# Designing a minibinder for a hemerythrin-like protein

The target is a hemerythrin-like domain-containing protein from Campylobacterales.

Target sequence: MFFGLFTPKKKSRIPLFDAKLIKKFHHDHIKLVKSIGDINKALEQGNSHKVKKLLLRLRMEILGHFMEEDIKLYWYLKDYYKDEENANSLVKTFDTSIKMIQKDVIKFLDYYTQDYVPLDMEFQQKFDMMVSKLASRIESEESNLYPLYQK

Starting binder: NDPEEELEELIEEFEEEEDDIAMKELAFRLFLAFREFPNPNARYEGLEIAFRIWEELNEAEDDEDREEILKRIRELMKELRELFEKFMRSQQ

Predicted structure:
């Protein structure tokens, strides 16, 4: 535990650097990919009930990951690079694009986690598209964004 | 919608909620409401508190000392309400 409940209040507008953060986010990404794989397996088995439960689990995992990246990574990077135009522009581009992805993912998961909503061909097409967007985003974050996170 | 009214309604709803899954949903909605909040002083602090509540609720799902976890969540909600009320007073 930190002295004081969380962090010194003098700079409460930005998070402190966390040397373990990027490793945690890599683990989060692996867990998300595994959860998607479990959903695909349940779909192949025709087990709609299990798919619904796994979608709810995926939703909670994704929402938690999005929140943590926002509060710990993006807030840190926007402050860290505020006076470095090229890096600042890149961070803002990632921040804007992730919010668009978040909106689409949340909308998809909110709809298809409802019990009465069928997991039909439209679901499969939208799920595959969502997975493709998430996979591409994960690769871009790990390759281009996460290396910017430094003390 | 007025983001201040939405935030107040969410705080009240969370304080009355007893179901862990519903509380996690409300914590996420609190986070989104603070993310859109125009006052930057309240924004970051509100985001941090809402995320911490979310984390505590994840621990409650693991059945680790649930009563202790709920006590910490109540303390965090007290901080969140105090933050909100401080902001509202500064608006007057």
């Amino acid at each position: 535990m930190f002295f004081g409940l969380f962090t010194p209040k003098k700079k409460s507008r930005i998070p402190l650097f966390d040397a373990k953060l990027i490793k945690k986010f890599h683990h989060d990404h692996i867990k998300l990919v595994k959860s998607i794989g479990d959903i695909n397996k349940a779909l192949e088995q025709g087990n709609s009930h299990k798919v619904k439960k796994l979608l709810l689990r995926l939703r909670m995992e994704i929402l938690g990951h999005f929140m943590e990246e926002d509060i710990k990574l993006y807030w840190y990077l926007k402050d860290y690079y505020k006076d470095e135009e090229n890096a600042n522009s890149l961070v803002k581009t990632f921040d804007t694009s992730i919010k668009m992805i978040q909106k689409d993912v949340i909308k998809f998961l909110d709809y298809y986690t409802q019990d009465y909503v069928p997991l039909d061909m439209e679901f499969q097409q939208k799920f595959d598209m969502m997975v493709s967007k998430l996979a591409s985003r994960i690769e871009s974050e790990e390759s281009n964004l996460y290396p910017l996170y430094q003390k | 919608n007025d983001p201040e009214e939405e935030l107040e309604e969410l705080i009240e709803e969370f304080e009355e909620e007893e179901d862990d899954i519903a509380m996690k949903e409300l914590a996420f909605r609190l986070f989104l409401a603070f993310r859109e909040f125009p006052n930057p002083n309240a924004r970051y602090e509100g985001l941090e508190i809402a995320f911490r509540i979310w984390e505590e609720l994840n621990e409650a799902e693991d059945d680790e000392d649930r009563e202790e976890i709920l006590k910490r969540i109540r303390e965090l909600m007290k901080e969140l309400r105090e933050l909100f009320e401080k902001f509202m007073r500064s608006q007057q």

All structures and outcomes here are computed, not measured: binding is judged by scoring the interfaces of predicted complexes.

## Step 1

Q: The starting binder is the first baseline. Its Arg35 forms a salt bridge with target Asp70, hydrogen-bonds to Gln102 and lies against Lys99, while its Arg52 has no stable partner. What happens with histidine in place of Arg35 and proline in place of Arg52?

A: The variant is far inferior by the score, with no reliable binding position, so the baseline stays. Histidine lacks arginine's reach and dependable charge, and proline may disrupt the binder's third helix. Either could be responsible.

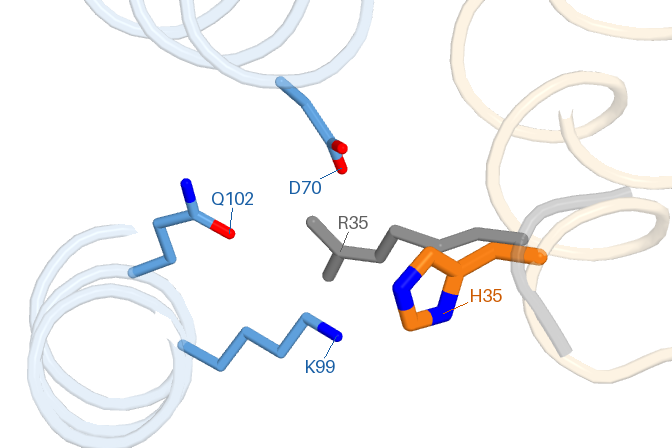
Histidine in place of Arg35 near target Asp70, Lys99 and Gln102, overlaid on the baseline pose, with the old side chain gray, the new one orange and target residues blue. Throughout, dashed lines are the polar contacts of just the one model drawn; only those that persist from model to model count as bonds in the text.

## Step 2

Q: Binder Glu25 pairs with target Arg59, Asn41 hydrogen-bonds to target Arg13, Arg43 rests on target Trp75, and Glu79 grazes target Phe6. What follows from lysine in place of Glu25 and histidine in place of each of the other three?

A: Predicted binding is much weaker, and the set is dropped. No trustworthy complex emerges. Lysine may be repelled by Arg59, though the histidines could also contribute.

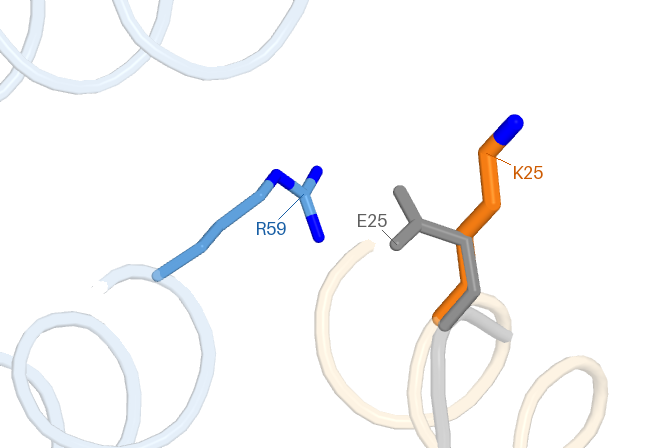
Lysine in place of Glu25 near target Arg59, overlaid on the baseline pose.

## Step 3

Q: Binder Lys24 lies against target Met60, and Phe51 against target Met67, Glu68 and Ile71. How does the design fare with asparagine in place of Lys24 and tyrosine in place of Phe51?

A: The modelled interaction gets weaker, so neither mutation is kept. Asn24 hardly reaches Met60. Tyr51 retains its partners, but the binder shifts: Phe31 gains target Ile71, while Arg43 and Tyr44 lose contacts. The shorter side chain at 24 or the added hydroxyl at 51 may unsettle the fit.

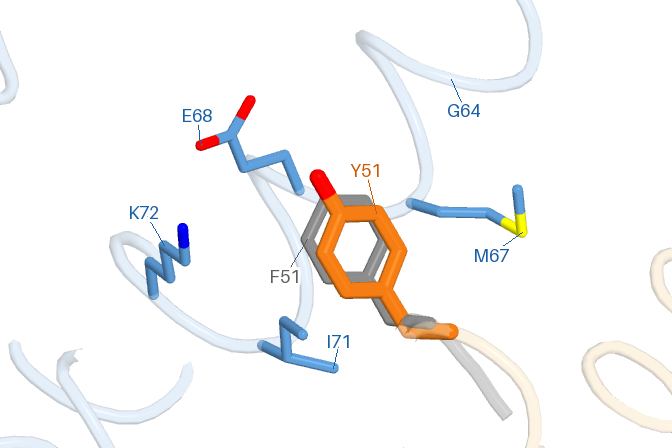
Tyrosine in place of Phe51, with target Gly64, Met67, Glu68, Ile71 and Lys72.

## Step 4

Q: Binder Arg35 meets target Asp70, Lys99 and Gln102, and Asn41 bonds to target Arg13. What about tyrosine in place of Arg35 and aspartate in place of Asn41?

A: This pair is inferior by the score and is discarded. Tyr35 keeps only Lys99, and Asp41 just brushes Arg13. Binder Glu55 gains a salt bridge to target Lys72, but that probably cannot offset the lost polar bonds and several lost nonpolar contacts nearby.

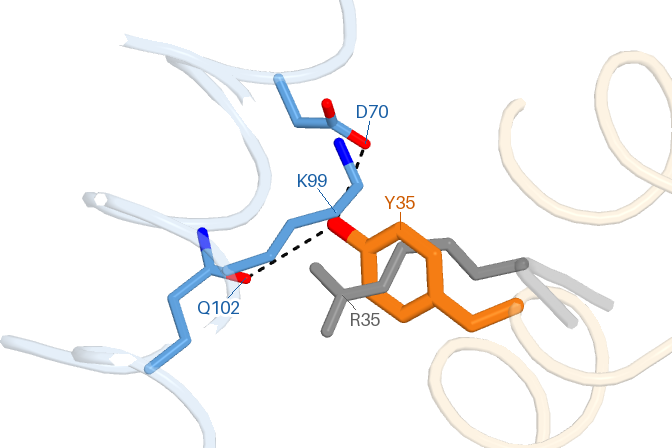
Tyrosine in place of Arg35, with target Asp70, Lys99 and Gln102.

## Step 5

Q: Binder Phe28 covers target Leu63, Met67 and Ile106, Leu47 meets target Ile71 and Trp75, and Phe51 meets target Met67, Glu68 and Ile71. Glu45 has no lasting contact. What comes of threonine in place of Phe28, aspartate in place of Glu45, phenylalanine in place of Leu47 and tyrosine in place of Phe51?

A: The variant is predicted to bind far more weakly, and the baseline stands. The binder docks differently, with Phe47 on target Met60, Tyr51 on Leu63 and Ile106, and Thr28 on Met67 alone. Reshaping three hydrophobic contacts at once probably spoils the original fit.

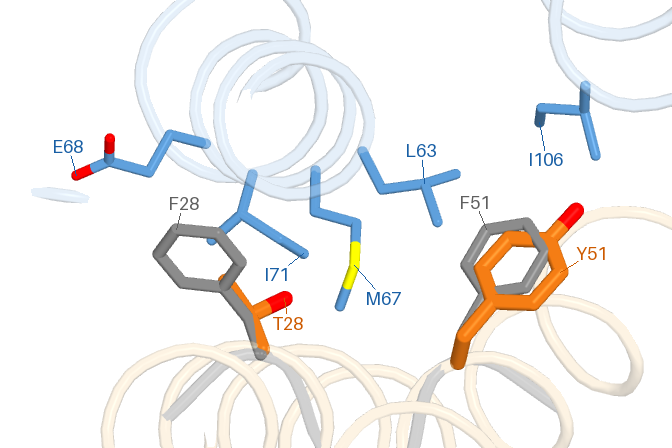
Tyrosine in place of Phe51 and threonine in place of Phe28, with target Leu63, Met67, Glu68, Ile71 and Ile106 and the old binder overlaid on the new pose.

## Step 6

Q: Binder Glu25 forms a salt bridge with target Arg59, while Glu45 has no partner. What is the effect of methionine in place of Glu25 and threonine in place of Glu45?

A: The score is about level, and the baseline is retained. Met25 spreads over target Arg59, Met60 and Leu63, while a shift in pose costs binder Arg43 and Tyr44 some contacts. Nonpolar contact can apparently substitute for this salt bridge.

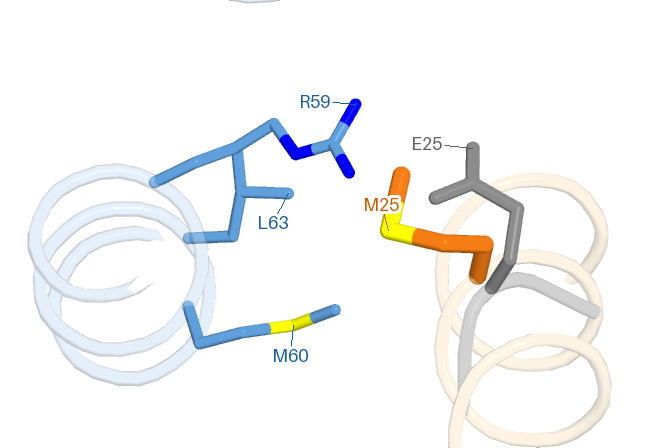
Methionine in place of Glu25, with target Arg59, Met60 and Leu63.

## Step 7

Q: Binder Phe28 sits on target Leu63, Met67 and Ile106, and Leu47 on target Ile71 and Trp75. What happens with tyrosine in place of Phe28 and lysine in place of Leu47?

A: The modelled interaction gets stronger, making this the new baseline. Tyr28 keeps Leu63 and Met67 and hydrogen-bonds to target Gln102. As the binder shifts, Lys47 takes over the salt bridge to target Asp70 from Arg35, and Phe31 gains target Ile71. These gains seem to outweigh contacts lost at binder Arg43 and Tyr44, although neither mutation is tested alone.

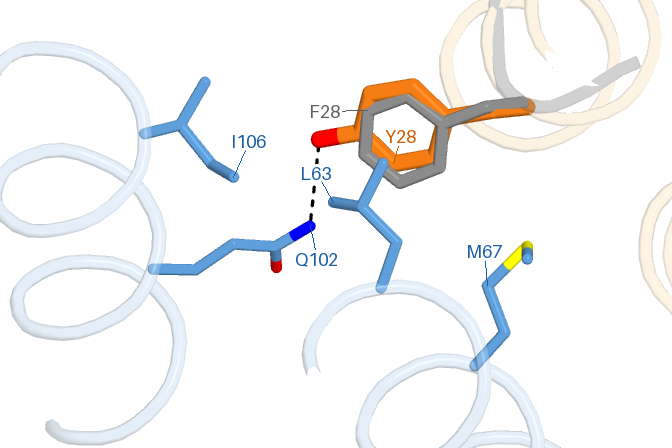
Tyrosine in place of Phe28, with target Leu63, Met67, Gln102 and Ile106.

## Step 8

Q: Binder Lys24 now only skims target Met60, Glu25 pairs with target Arg59, and Phe14 and Met88 make no stable target contact. What about leucine in place of both Phe14 and Glu25, methionine in place of Lys24 and valine in place of Met88?

A: The result is superior by the score, and all four mutations enter the baseline. Met24 and Leu25 both settle against Met60, and Leu25 also lies along Arg59. Covering the target's methionine with nonpolar groups is a plausible reason, though the other two mutations could act indirectly. The gain comes despite binder Tyr28 losing its hydrogen bond to target Gln102.

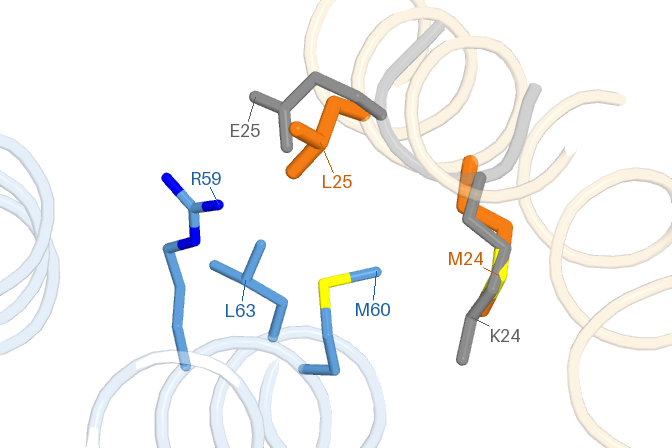
Leucine in place of Glu25 and methionine in place of Lys24, with target Arg59, Met60 and Leu63.

## Step 9

Q: Binder Met24 contacts target Met60, Leu25 contacts target Arg59 and Met60, Tyr44 rests on target Trp75, and Glu82 has no partner. What follows from histidine in place of Met24, alanine in place of both Leu25 and Tyr44, and serine in place of Glu82?

A: By the score this is far inferior, so the baseline holds. His24 still meets Met60 and Ala44 still meets Trp75, but Ala25 loses Met60 and scarcely reaches Arg59. The smaller side chains probably bury too little nonpolar surface.

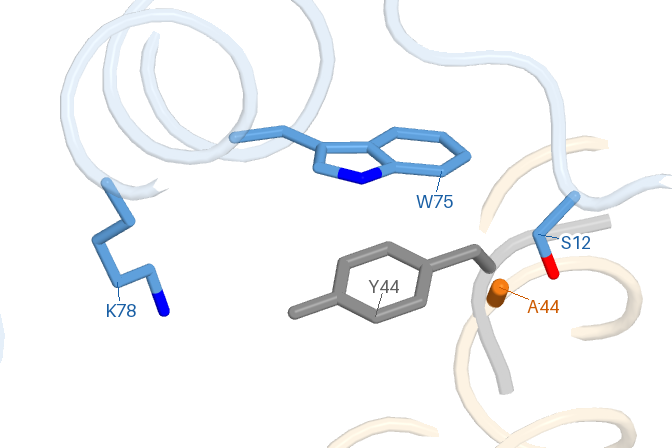
Alanine in place of Tyr44, with target Ser12, Trp75 and Lys78.

## Step 10

Q: Binder Leu25 touches target Arg59 and Met60, Tyr28 touches target Leu63 and Met67, and Lys47 pairs with target Asp70 beside Ile71. Lys86 has no partner. How does the design fare with phenylalanine in place of Leu25, lysine in place of Tyr28, glutamine in place of Lys47 and histidine in place of Lys86?

A: The modelled interaction gets much weaker, and nothing carries forward. The binder adopts another pose, with Phe25 on target Arg13, Ile71 and Trp75, Gln47 on Met60, and Lys28 paired with Asp70. Moving the positive charge from 47 to 28 may favor this rearrangement.

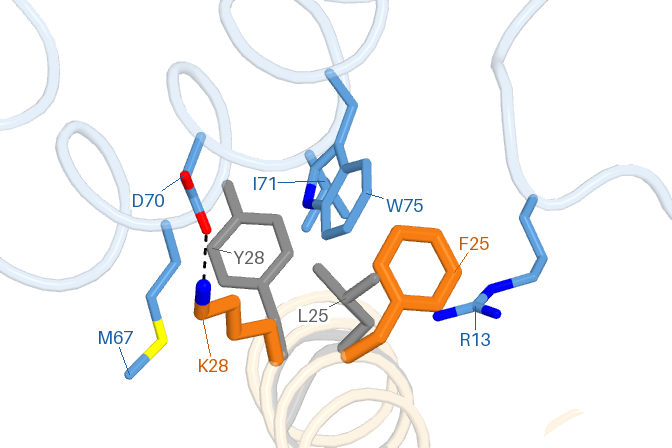
Lysine in place of Tyr28 and phenylalanine in place of Leu25, with target Arg13, Met67, Asp70, Ile71 and Trp75 and the old binder overlaid on the new pose.

## Step 11

Q: Binder Leu25 meets target Arg59 and Met60, Phe31 covers target Met67, Asp70 and Ile71, Glu36 grazes target Lys99, and Arg52 has no partner. What comes of phenylalanine in place of Leu25, leucine in place of Phe31, alanine in place of Glu36 and glutamine in place of Arg52?

A: The design is predicted to bind much more weakly and is set aside. Its placement is too uncertain to read contacts from. Phenylalanine may fit poorly at 25, or leucine may underfill the space at 31.

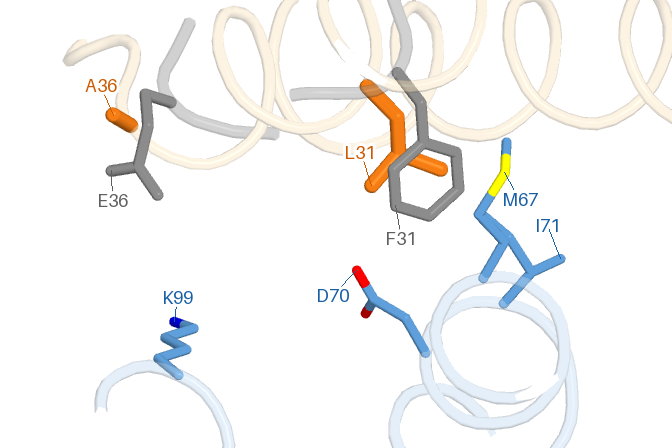
Leucine in place of Phe31 and alanine in place of Glu36, with target Met67, Asp70, Ile71 and Lys99.

## Step 12

Q: Binder Glu45 brushes target Ser12, and Ile73 makes no stable target contact. What is the effect of alanine in place of Glu45 and valine in place of Ile73?

A: Predicted binding is essentially unchanged, as is the baseline. Neither new residue engages the target, so there is probably little to gain or lose.

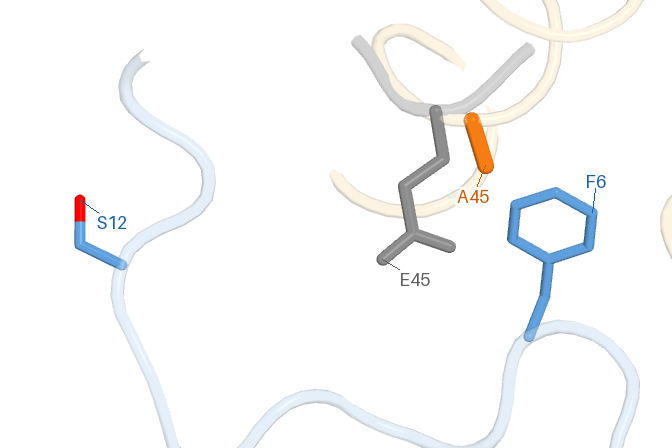
Alanine in place of Glu45, with target Phe6 and Ser12.

## Step 13

Q: Binder Trp54 lies over target Met60, Leu63, Gly64 and Met67, while Asn58 has no partner. What happens with tyrosine in place of Trp54 and lysine in place of Asn58?

A: The two designs score about the same, so the baseline stays. Tyr54 keeps Leu63, Gly64 and Met67 and hydrogen-bonds to the Met60 backbone. Lys58 touches Met60 and forms a salt bridge with target Glu61. The smaller ring, and binder Leu25 losing Met60, may cancel these gains.

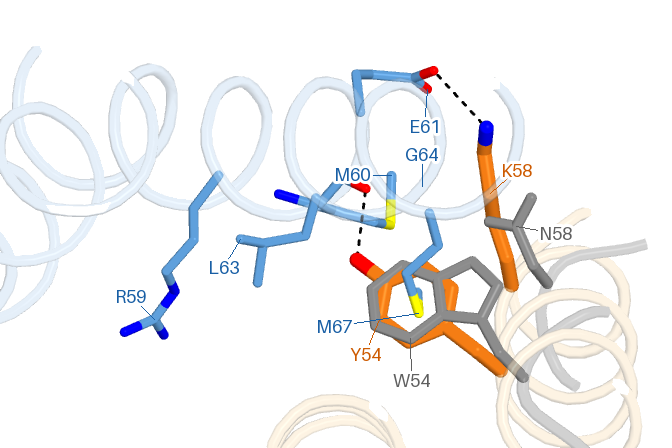
Tyrosine in place of Trp54 and lysine in place of Asn58, with target Arg59, Met60, Glu61, Leu63, Gly64 and Met67.

## Step 14

Q: Binder Glu16 has no stable target contact, and Glu45 skims target Ser12. What about alanine in place of both?

A: The modelled interaction holds roughly steady, and the pair is not adopted. Neither alanine engages the target, which suggests that both glutamates are dispensable.

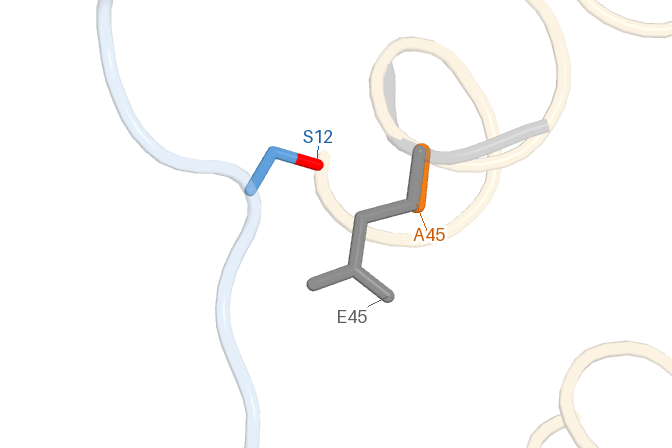
Alanine in place of Glu45, with target Ser12.

## Step 15

Q: Binder Tyr28 contacts target Leu63 and Met67, Tyr44 contacts target Trp75, and Arg52 and Glu79 have no lasting partners. What follows from tryptophan in place of Tyr28, leucine in place of Tyr44, glutamate in place of Arg52 and glutamine in place of Glu79?

A: The score is comparable, leaving the baseline in place. Trp28 adds target Phe66 and Ile106, Leu44 keeps Trp75, and binder Ile21 reaches target Met60. The contacts alone do not explain why this brings no gain.

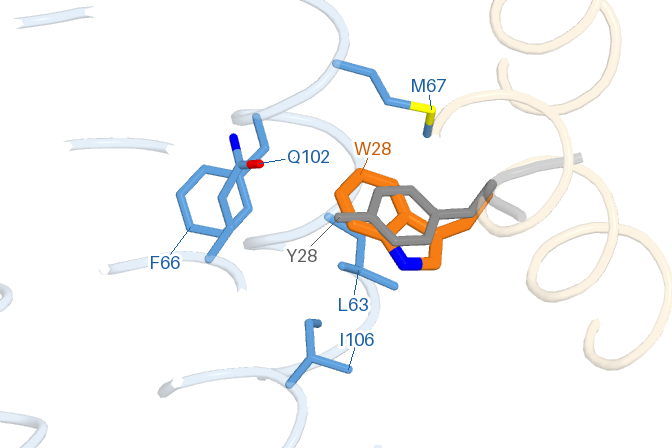
Tryptophan in place of Tyr28, with target Leu63, Phe66, Met67, Gln102 and Ile106.

## What the target wants

The best design combines the mutations of steps 7 and 8. It is predicted to bind more tightly than the starting binder, with a confidently modelled interface.

Final binder: NDPEEELEELIEELEEEEDDIAMMLLAYRLFLAFREFPNPNARYEGKEIAFRIWEELNEAEDDEDREEILKRIRELMKELRELFEKFVRSQQ

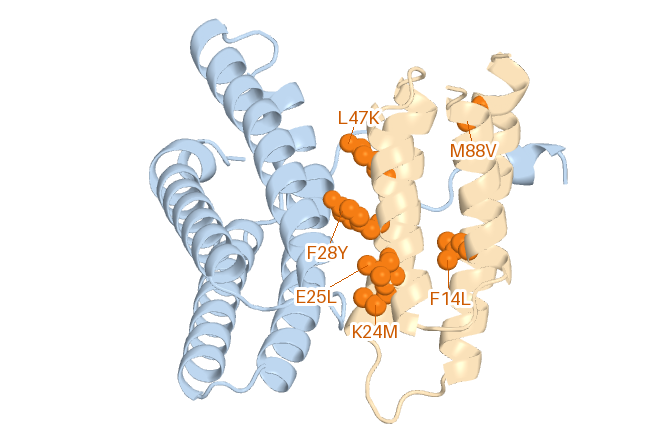
The final complex, with the target pale blue, the binder pale orange and the side chains that differ from the start as orange spheres.

The predictions favor a binder whose second and third helices cover the target's nonpolar strip of Met60, Leu63, Met67 and Ile71. Aromatic rings at binder positions 28, 31, 51 and 54 form the center, with tryptophan tolerated at 28 and tyrosine at 54. At one end, methionine at 24 and leucine at 25 suit target Met60. At the other, tyrosine or leucine at 44 suits target Trp75. The favored polar contacts are Lys47 with target Asp70 and Arg35 with target Gln102.

The predictions disfavor variants with threonine or lysine at 28; alanine, lysine or phenylalanine at 25; leucine at 31; histidine or tyrosine at 35; alanine at 44; tyrosine at 51; or proline at 52. Each was tried alongside other mutations, so these are cautions about combinations and do not establish any single cause.